# Mutating a nanobody against a nucleotide pyrophosphohydrolase

The target is a nucleotide pyrophosphohydrolase from unclassified Candidatus Saccharibacteria.

Target sequence: MSDVTDLQKRAMLLRERYNEINDRNGYARWNGQDYTSGLVGDVGDLIKIVMAKENKRSGSDIDDKLRHELGDILWSLFVIAETYNINLEQAFYQTMQELEQRLAA

Starting nanobody, numbered sequentially: QVQLVESGGGLVQPGGSLRLSCAASGSLSIHTIMGWYRQAPGEQRESVASMTVTGTTNYADSVKGRFTISRDNAKNTVALQMNSLKPEDTAVYYCHALNLKLGDLRDYWGQGTQVTVSS

Backbone model:
């Protein structure tokens, strides 16, 4: 079992905990559109952190925030992939192989 | 520092309609679910209706077909259209916002608005 497969499994355990929070509030569980919308927000947060690190915008604990936000984005990608039955490791390999062949031409 | 402010409550006869509105002051993350709770005297607060930023809704069984939640993301408002009101709907109605961003889980409550359904 690959390290990527282990990370995707771990991401699904955390998703289940968020489902429990929504259930307790009487709220709908997030669907694929919701997770994708959340990813857009996470990328927006990442841009702010990167700008602060490059001295474009001030912030505190920037390195910790950067590590955390990248983790959040990766988690979101795993959840979206799982929602649509995509093996993310396989998708990455297929995409990289195609691009590498094009560049070798 | 998000503040939620409800409006639109009041006294109405059975079978009537009311529209509640909730406006958020401050910035809500795209990860925020907004919704309505209610609490009748001597009862626990219960979820009534909710909507995600992309429009996924949930309703309590007791209000399905009579209540409709809507959300205006540009104005950071959520509304509850309440039709065919019954005396059992009498309660204080609270606006609720739940931020589900990983590592920043938090919620916000409005002050509540009274809805009274009586002849």
């Amino acid at each position: 079992m690959s390290d990527v497969t282990d990370l995707q499994k771990r991401a699904m355990l955390l998703r289940e905990r968020y489902n429990e929070i929504n259930d307790r509030n009487g709220y709908a569980r997030w669907n694929g559109q919701d997770y994708t919308s959340g990813l857009v927000g996470d990328v927006g947060d990442l841009i702010k952190i990167v700008m602060a690190k490059e001295n474009k915008r001030s912030g505190s604990d920037i390195d910790d925030k950067l590590r955390h936000e990248l983790g959040d984005i990766l988690w979101s990608l795993f959840v979206i992939a799982e929602t649509y039955n995509i093996n993310l490791e396989q998708a990455f390999y297929q995409t990289m192989q195609e691009l590498e062949q094009r560049l070798a031409a | 520092q998000v503040q939620l402010v409800e409006s639109g409550g009041g006294l109405v006869q059975p079978g009537g309609s009311l529209r509640l509105s909730c406006a958020a002051s401050g910035s809500l993350s795209i990860h925020t679910i907004m919704g309505w709770y209610r609490q009748a005297p001597g009862e626990q607060r219960e979820s009534v209706a909710s909507m995600t930023v992309t429009g996924t809704t949930n309703y309590a069984d007791s209000v399905k077909g009579r209540f409709t939640i809507s959300r205006d993301n540009a104005k950071n408002t959520v509304a509850l259209q309440m039709n065919s009101l019954k005396p059992e709907d009498t309660a204080v109605y609270y606006c609720h916002a739940l931020n589900l961003k990983l590592g920043d889980l938090r919620d916000y409550w409005g002050q509540g608005t009274q809805v009274t359904v009586s002849s």

The structures here are computed rather than measured, so every effect on binding is a prediction.

## Step 1: T52R and N58L

Problem: What happens when the binder's CDR2 takes on T52R and N58L?

Solution: The calculation disfavors the pair, so the starting design remains the reference, the best design so far. There, binder T52 hydrogen-bonds to target D34, and binder N58 to the backbone of target G26. The variant cannot be placed reliably, leaving the cause unclear.

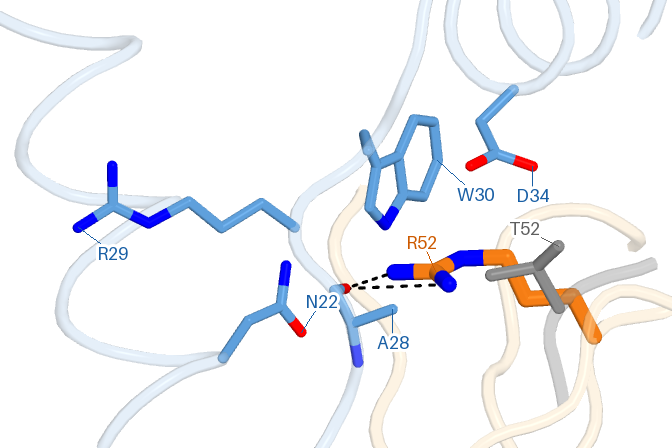
T52R near target W30 and D34, with the old side chain gray, the new one orange and target residues blue. In every panel, a dashed line is a polar contact in that particular model; the description keeps to bonds found in a majority of the models.

## Step 2: I30H and H96N

Problem: How do I30H in CDR1 and H96N in CDR3 fare?

Solution: Together they are predicted to be very harmful. Binder I30 touches target S37, while binder H96 lies against target Y27 and hydrogen-bonds to it. Losing the histidine ring may matter, but there is no trustworthy complex to check.

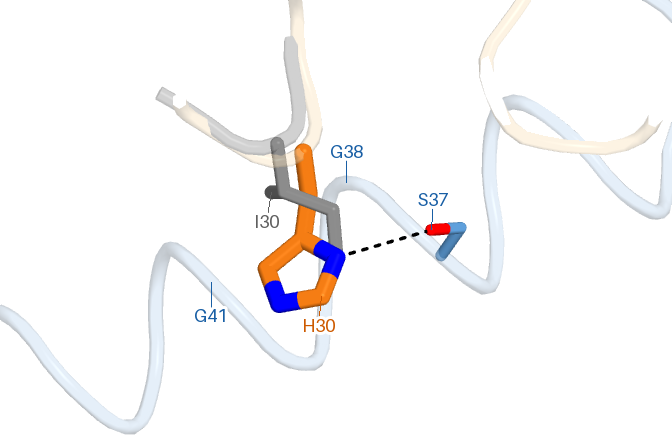
I30H beside target S37, G38 and G41.

## Step 3: L100A and L102I

Problem: What do L100A and L102I do in CDR3?

Solution: By the model, this variant is far less likely to bind. Binder L100 normally covers target Y18 and W30, and binder L102 meets target L14, Y18 and D72. Shortening one side chain and rebranching the other could spoil that fit, though the new arrangement is uncertain.

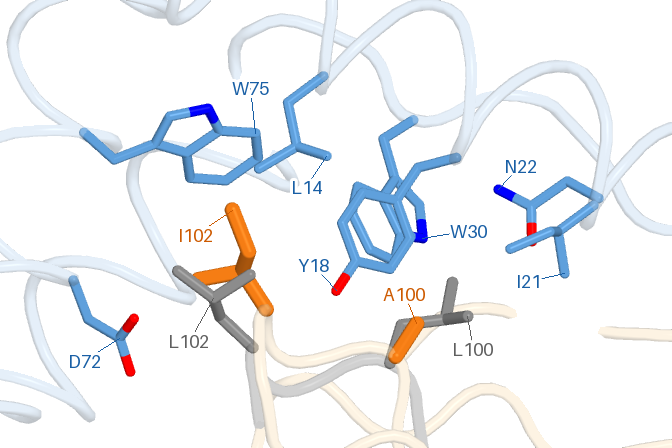
L100A and L102I among target L14, Y18, W30 and D72.

## Step 4: L105F

Problem: Does an aromatic ring suit CDR3 in L105F?

Solution: The mutation is predicted to be harmful. The leucine rests against target I21. A rigid ring may fit there less well, but no dependable structure emerges to show it.

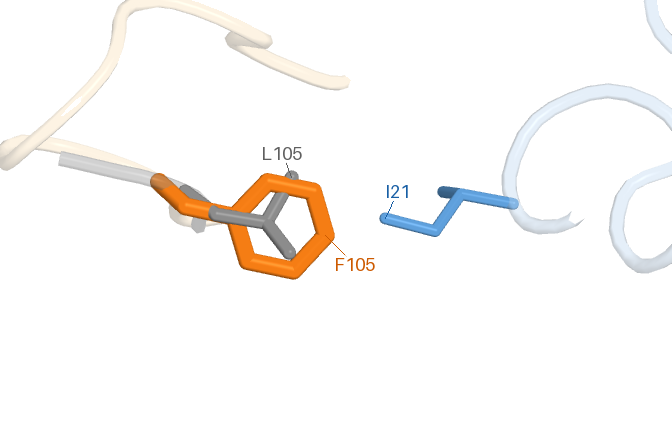
L105F next to target I21.

## Step 5: T54V

Problem: What follows when T54V swaps a CDR2 hydroxyl for a methyl?

Solution: The calculation favors it, and it becomes the reference. Threonine touches target Q33 and hydrogen-bonds to D34, whereas valine sits snugly against both. The hydrogen bond may have been worth little once the cost of stripping water from the hydroxyl was paid.

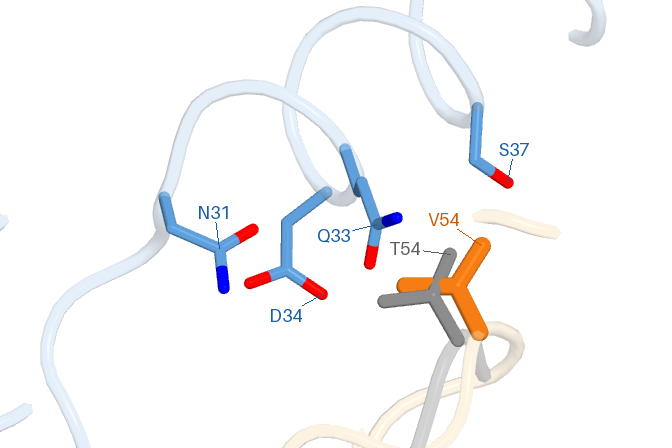
T54V beside target Q33 and D34.

## Step 6: N58K and K101N

Problem: What if N58K adds a lysine to CDR2 while K101N removes one from CDR3?

Solution: The calculation strongly disfavors this exchange. Binder K101 forms salt bridges with target D42, D45, E69 and D72, while binder N58 lies along target G26 to A28. Leaving the acidic cluster without its positive partner is a plausible cause, but the mutations come together and the variant's placement is unresolved.

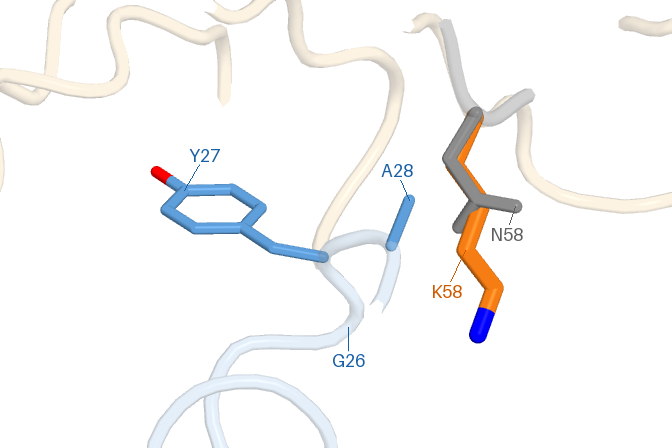
N58K near target G26, Y27 and A28.

## Step 7: I33T and N58L

Problem: How does N58L in CDR2 fare alongside I33T in CDR1?

Solution: The pair is predicted to be helpful, and both mutations join the reference. Binder T33 keeps contact with target Y27 but loses W30. Binder L58 gives up the hydrogen bond to target G26 yet stays against Y27 and A28, a surface that plausibly suits leucine. Elsewhere, the backbone of binder L102 gains a hydrogen bond to target Y18, and binder I30 eases away from target S37. Neither mutation can take sole credit.

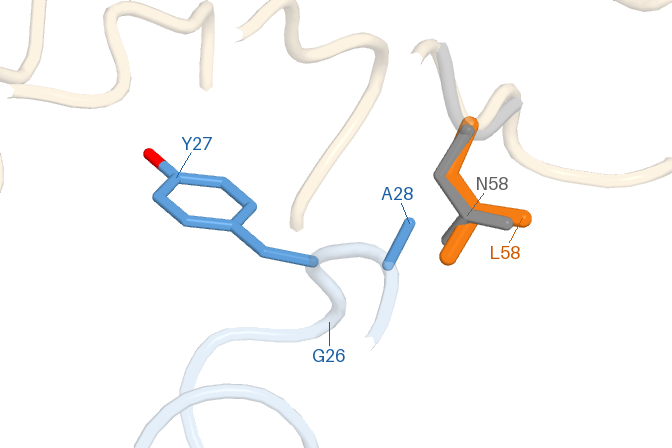
N58L alongside target G26, Y27 and A28.

## Step 8: T57I and L100Y

Problem: What comes of T57I in CDR2 with L100Y in CDR3?

Solution: Binding becomes much less likely, by the model. Binder position 57 only grazes target A28 either way. Binder Y100 still touches target W30 and hydrogen-bonds to N22, but binder positions 100 and 102 lose their backbone hydrogen bonds to target Y18. Binder H31 also leaves target W30, suggesting that the larger ring unsettles its surroundings.

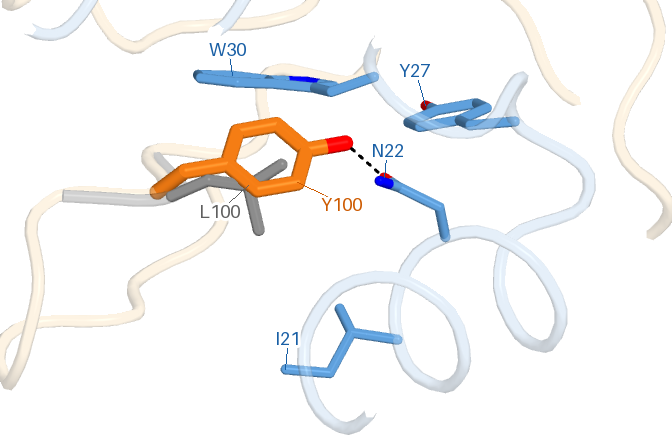
L100Y among target I21, N22, Y27 and W30.

## Step 9: I30Y and T56N

Problem: How does the model respond to I30Y in CDR1 and T56N in CDR2?

Solution: It finds this variant more likely to bind, making it the reference. Where isoleucine only brushes the target, binder Y30 lies against target V40 and makes a backbone hydrogen bond to S37. Binder N56 keeps a hydrogen bond to target D34, now also packing there, and trades target N31 for the backbone of R29. Binder L102 shifts from target D72 and W75 to R17. Either mutation could be responsible.

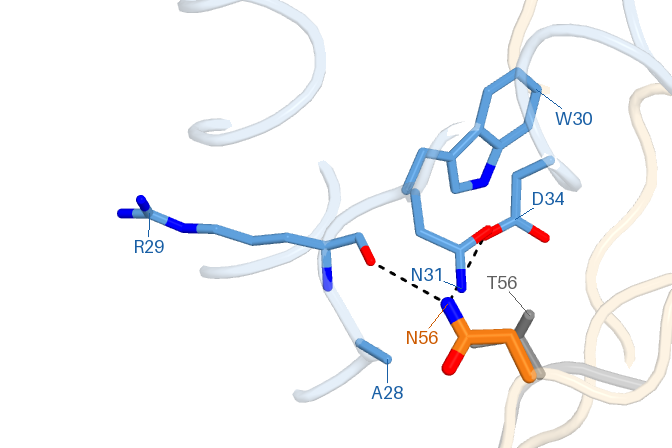
T56N near target R29, N31 and D34.

## Step 10: H31G

Problem: What does H31G, which removes a CDR1 side chain, change?

Solution: It is disfavored by the calculation. The histidine nestles among target W30, G38, G41 and D42, hydrogen-bonding to D42 and the G38 backbone. Glycine hardly reaches the target, and contacts gained elsewhere apparently fail to compensate.

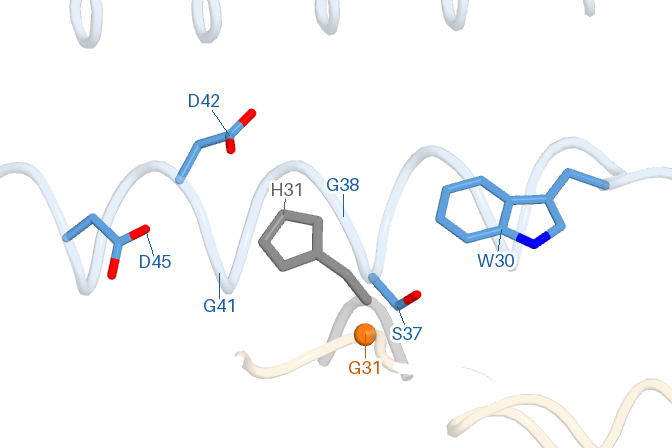
H31G facing target W30, G38, G41 and D42.

## Step 11: H31N and L102R

Problem: What is the effect of H31N in CDR1 plus L102R in CDR3?

Solution: The predicted harm is large. Binder R102 gains a salt bridge to target D72 but drops leucine's packing against R17 and Y18. Binder N31 keeps target W30 and hydrogen-bonds to S37 instead of G38 and D42. The new charge pair seems insufficient to offset these losses.

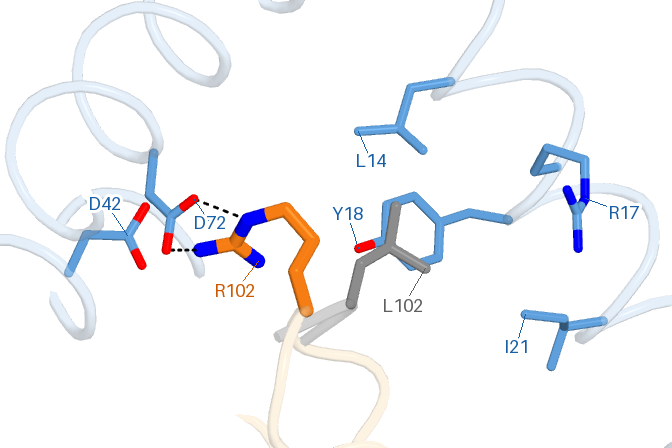
L102R among target L14, R17, Y18 and D72.

## Step 12: T52I

Problem: Does CDR2 benefit from a more hydrophobic residue in T52I?

Solution: This mutation is strongly disfavored by the calculation. Isoleucine touches target W30 and D34 but cannot make threonine's hydrogen bond to D34. Binder Y30 also loses its hydrogen bond to target S37 and its contact with V40. Unlike the hydroxyl at binder position 54, this one appears important.

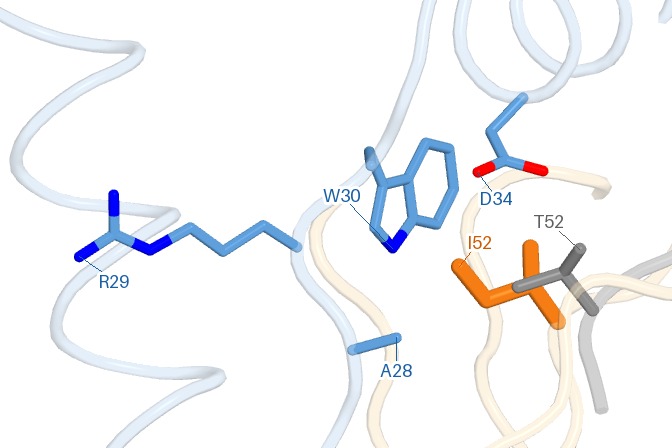
T52I beside target W30 and D34.

## Step 13: S50W

Problem: What happens when S50W puts a tryptophan in CDR2?

Solution: The model makes binding far less likely. Serine touches target Y27; tryptophan keeps that contact, adds A28 and hydrogen-bonds to the G26 backbone, while binder S47 loses target G26. These contacts do not explain so large a drop.

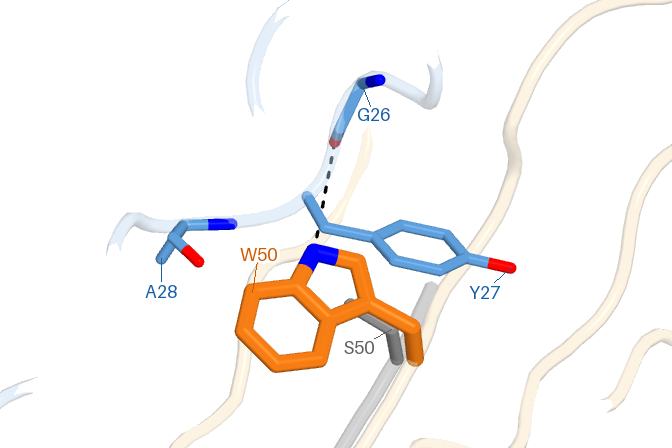
S50W near target G26, Y27 and A28.

## Step 14: T52L and L98D

Problem: How do T52L in CDR2 and L98D in CDR3 perform?

Solution: They are predicted to be very harmful, and no reliable complex results. Leucine cannot reproduce threonine's hydrogen bond to target D34, and aspartate brings a charge where binder L98 meets the ring of target Y27. Either could contribute.

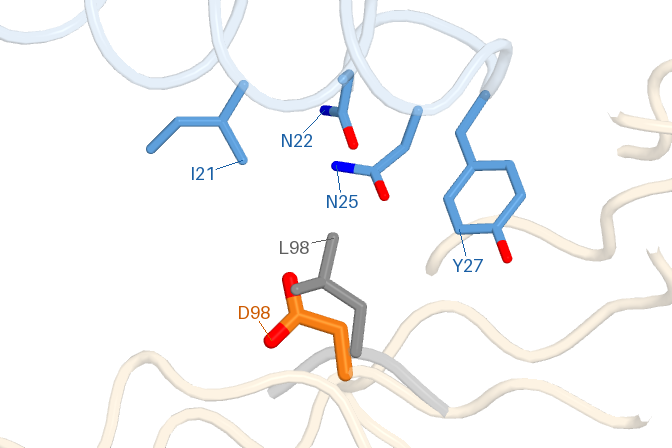
L98D, with the variant overlaid on the earlier design's pose, near target I21, N22, N25 and Y27.

## Step 15: N56E

Problem: What does a negative charge do in CDR2, through N56E?

Solution: By the model, it makes the design less likely to bind. Asparagine's hydrogen bonds to target D34 and the R29 backbone give way to one with N31. Glutamate cannot donate hydrogen bonds as an amide does, and target D34 may repel it.

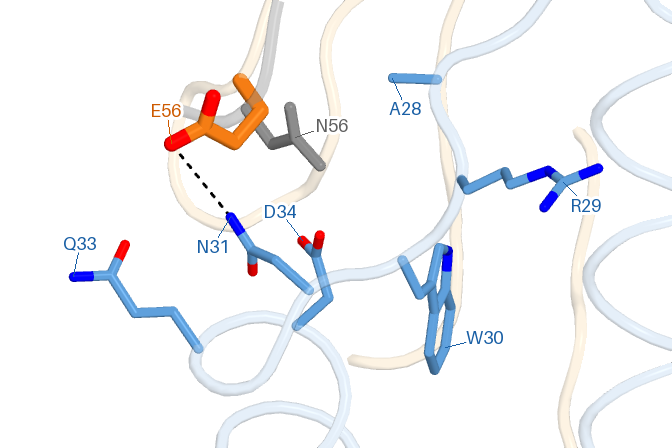
N56E beside target R29, N31 and D34.

## Step 16: L100Y

Problem: How does L100Y in CDR3 fare alone?

Solution: The calculation disfavors it. Leucine touches target Y18, I21 and W30, while tyrosine keeps only W30 of these and hydrogen-bonds to N22. Binder L102 also loses target R17. Hydrophobic fit seems worth more here than the added polar contact.

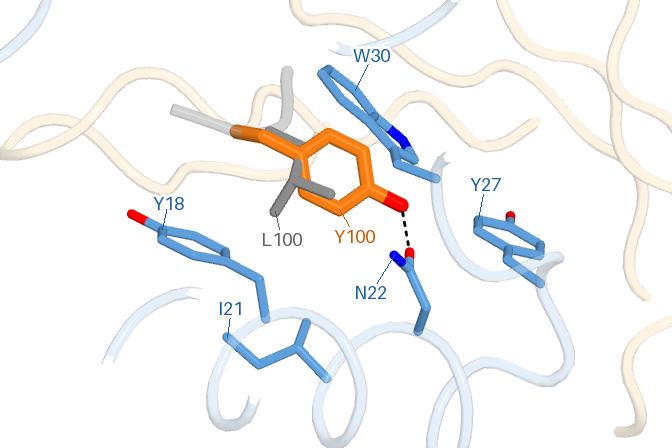
L100Y among target Y18, I21, N22 and W30.

## Step 17: V54T and L58Y

Problem: What results from V54T and L58Y, both in CDR2?

Solution: The pair is predicted to be harmful. Binder T54 regains its hydrogen bond to target D34, and binder Y58 adds target G26 to its contacts with Y27 and A28. These gains do not explain the result, though step 5 suggests that restoring threonine contributes.

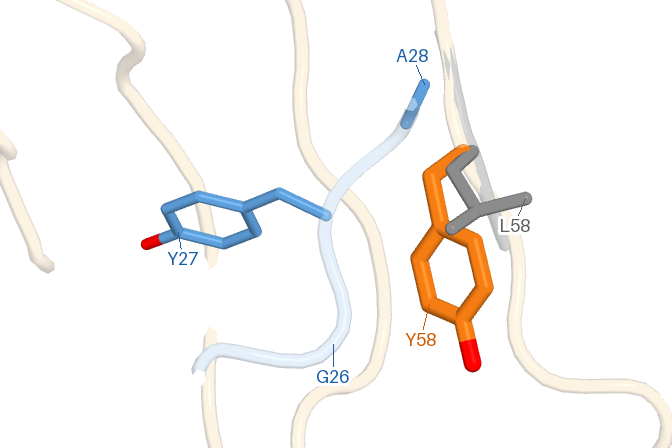
L58Y alongside target G26, Y27 and A28.

## What this target wants from a binder

The best design is the reference from step 9, carrying I30Y, I33T, T54V, T56N and N58L. By the model, it is far more likely to bind than the start, and its interface is predicted with confidence.

Final sequence: QVQLVESGGGLVQPGGSLRLSCAASGSLSYHTTMGWYRQAPGEQRESVASMTVVGNTLYADSVKGRFTISRDNAKNTVALQMNSLKPEDTAVYYCHALNLKLGDLRDYWGQGTQVTVSS

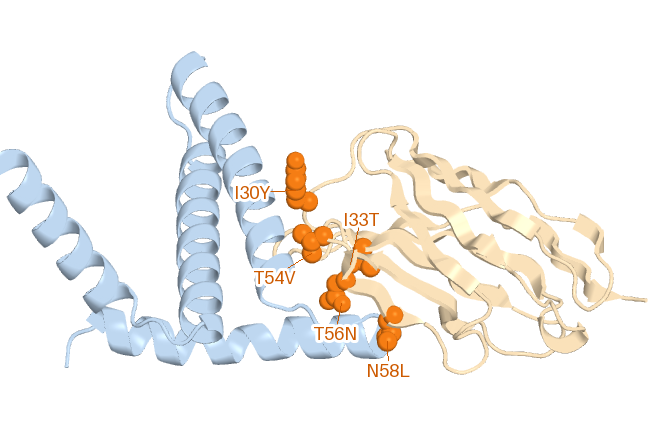
The whole final complex, with the target pale blue, the binder pale orange and side chains that differ from the start as orange spheres.

Near target D34, the predictions favor neutral hydrogen-bond donors at binder positions 52 and 56, with valine at 54. Toward target D42 and its acidic neighbors, they favor binder H31 and probably the positive K101, which is changed only as part of a pair.

Along target R17, Y18 and I21, they favor leucines at binder positions 100 and 105 and, less certainly, 102. Target Y27 is surrounded by binder T33, framework Y37, S50, L58, H96 and L98, with serine much preferred to tryptophan at 50.

The predictions argue against aromatic bulk at binder positions 50, 100 and 105, a negative charge at 56, and losing the hydroxyl at 52 or the histidine at 31.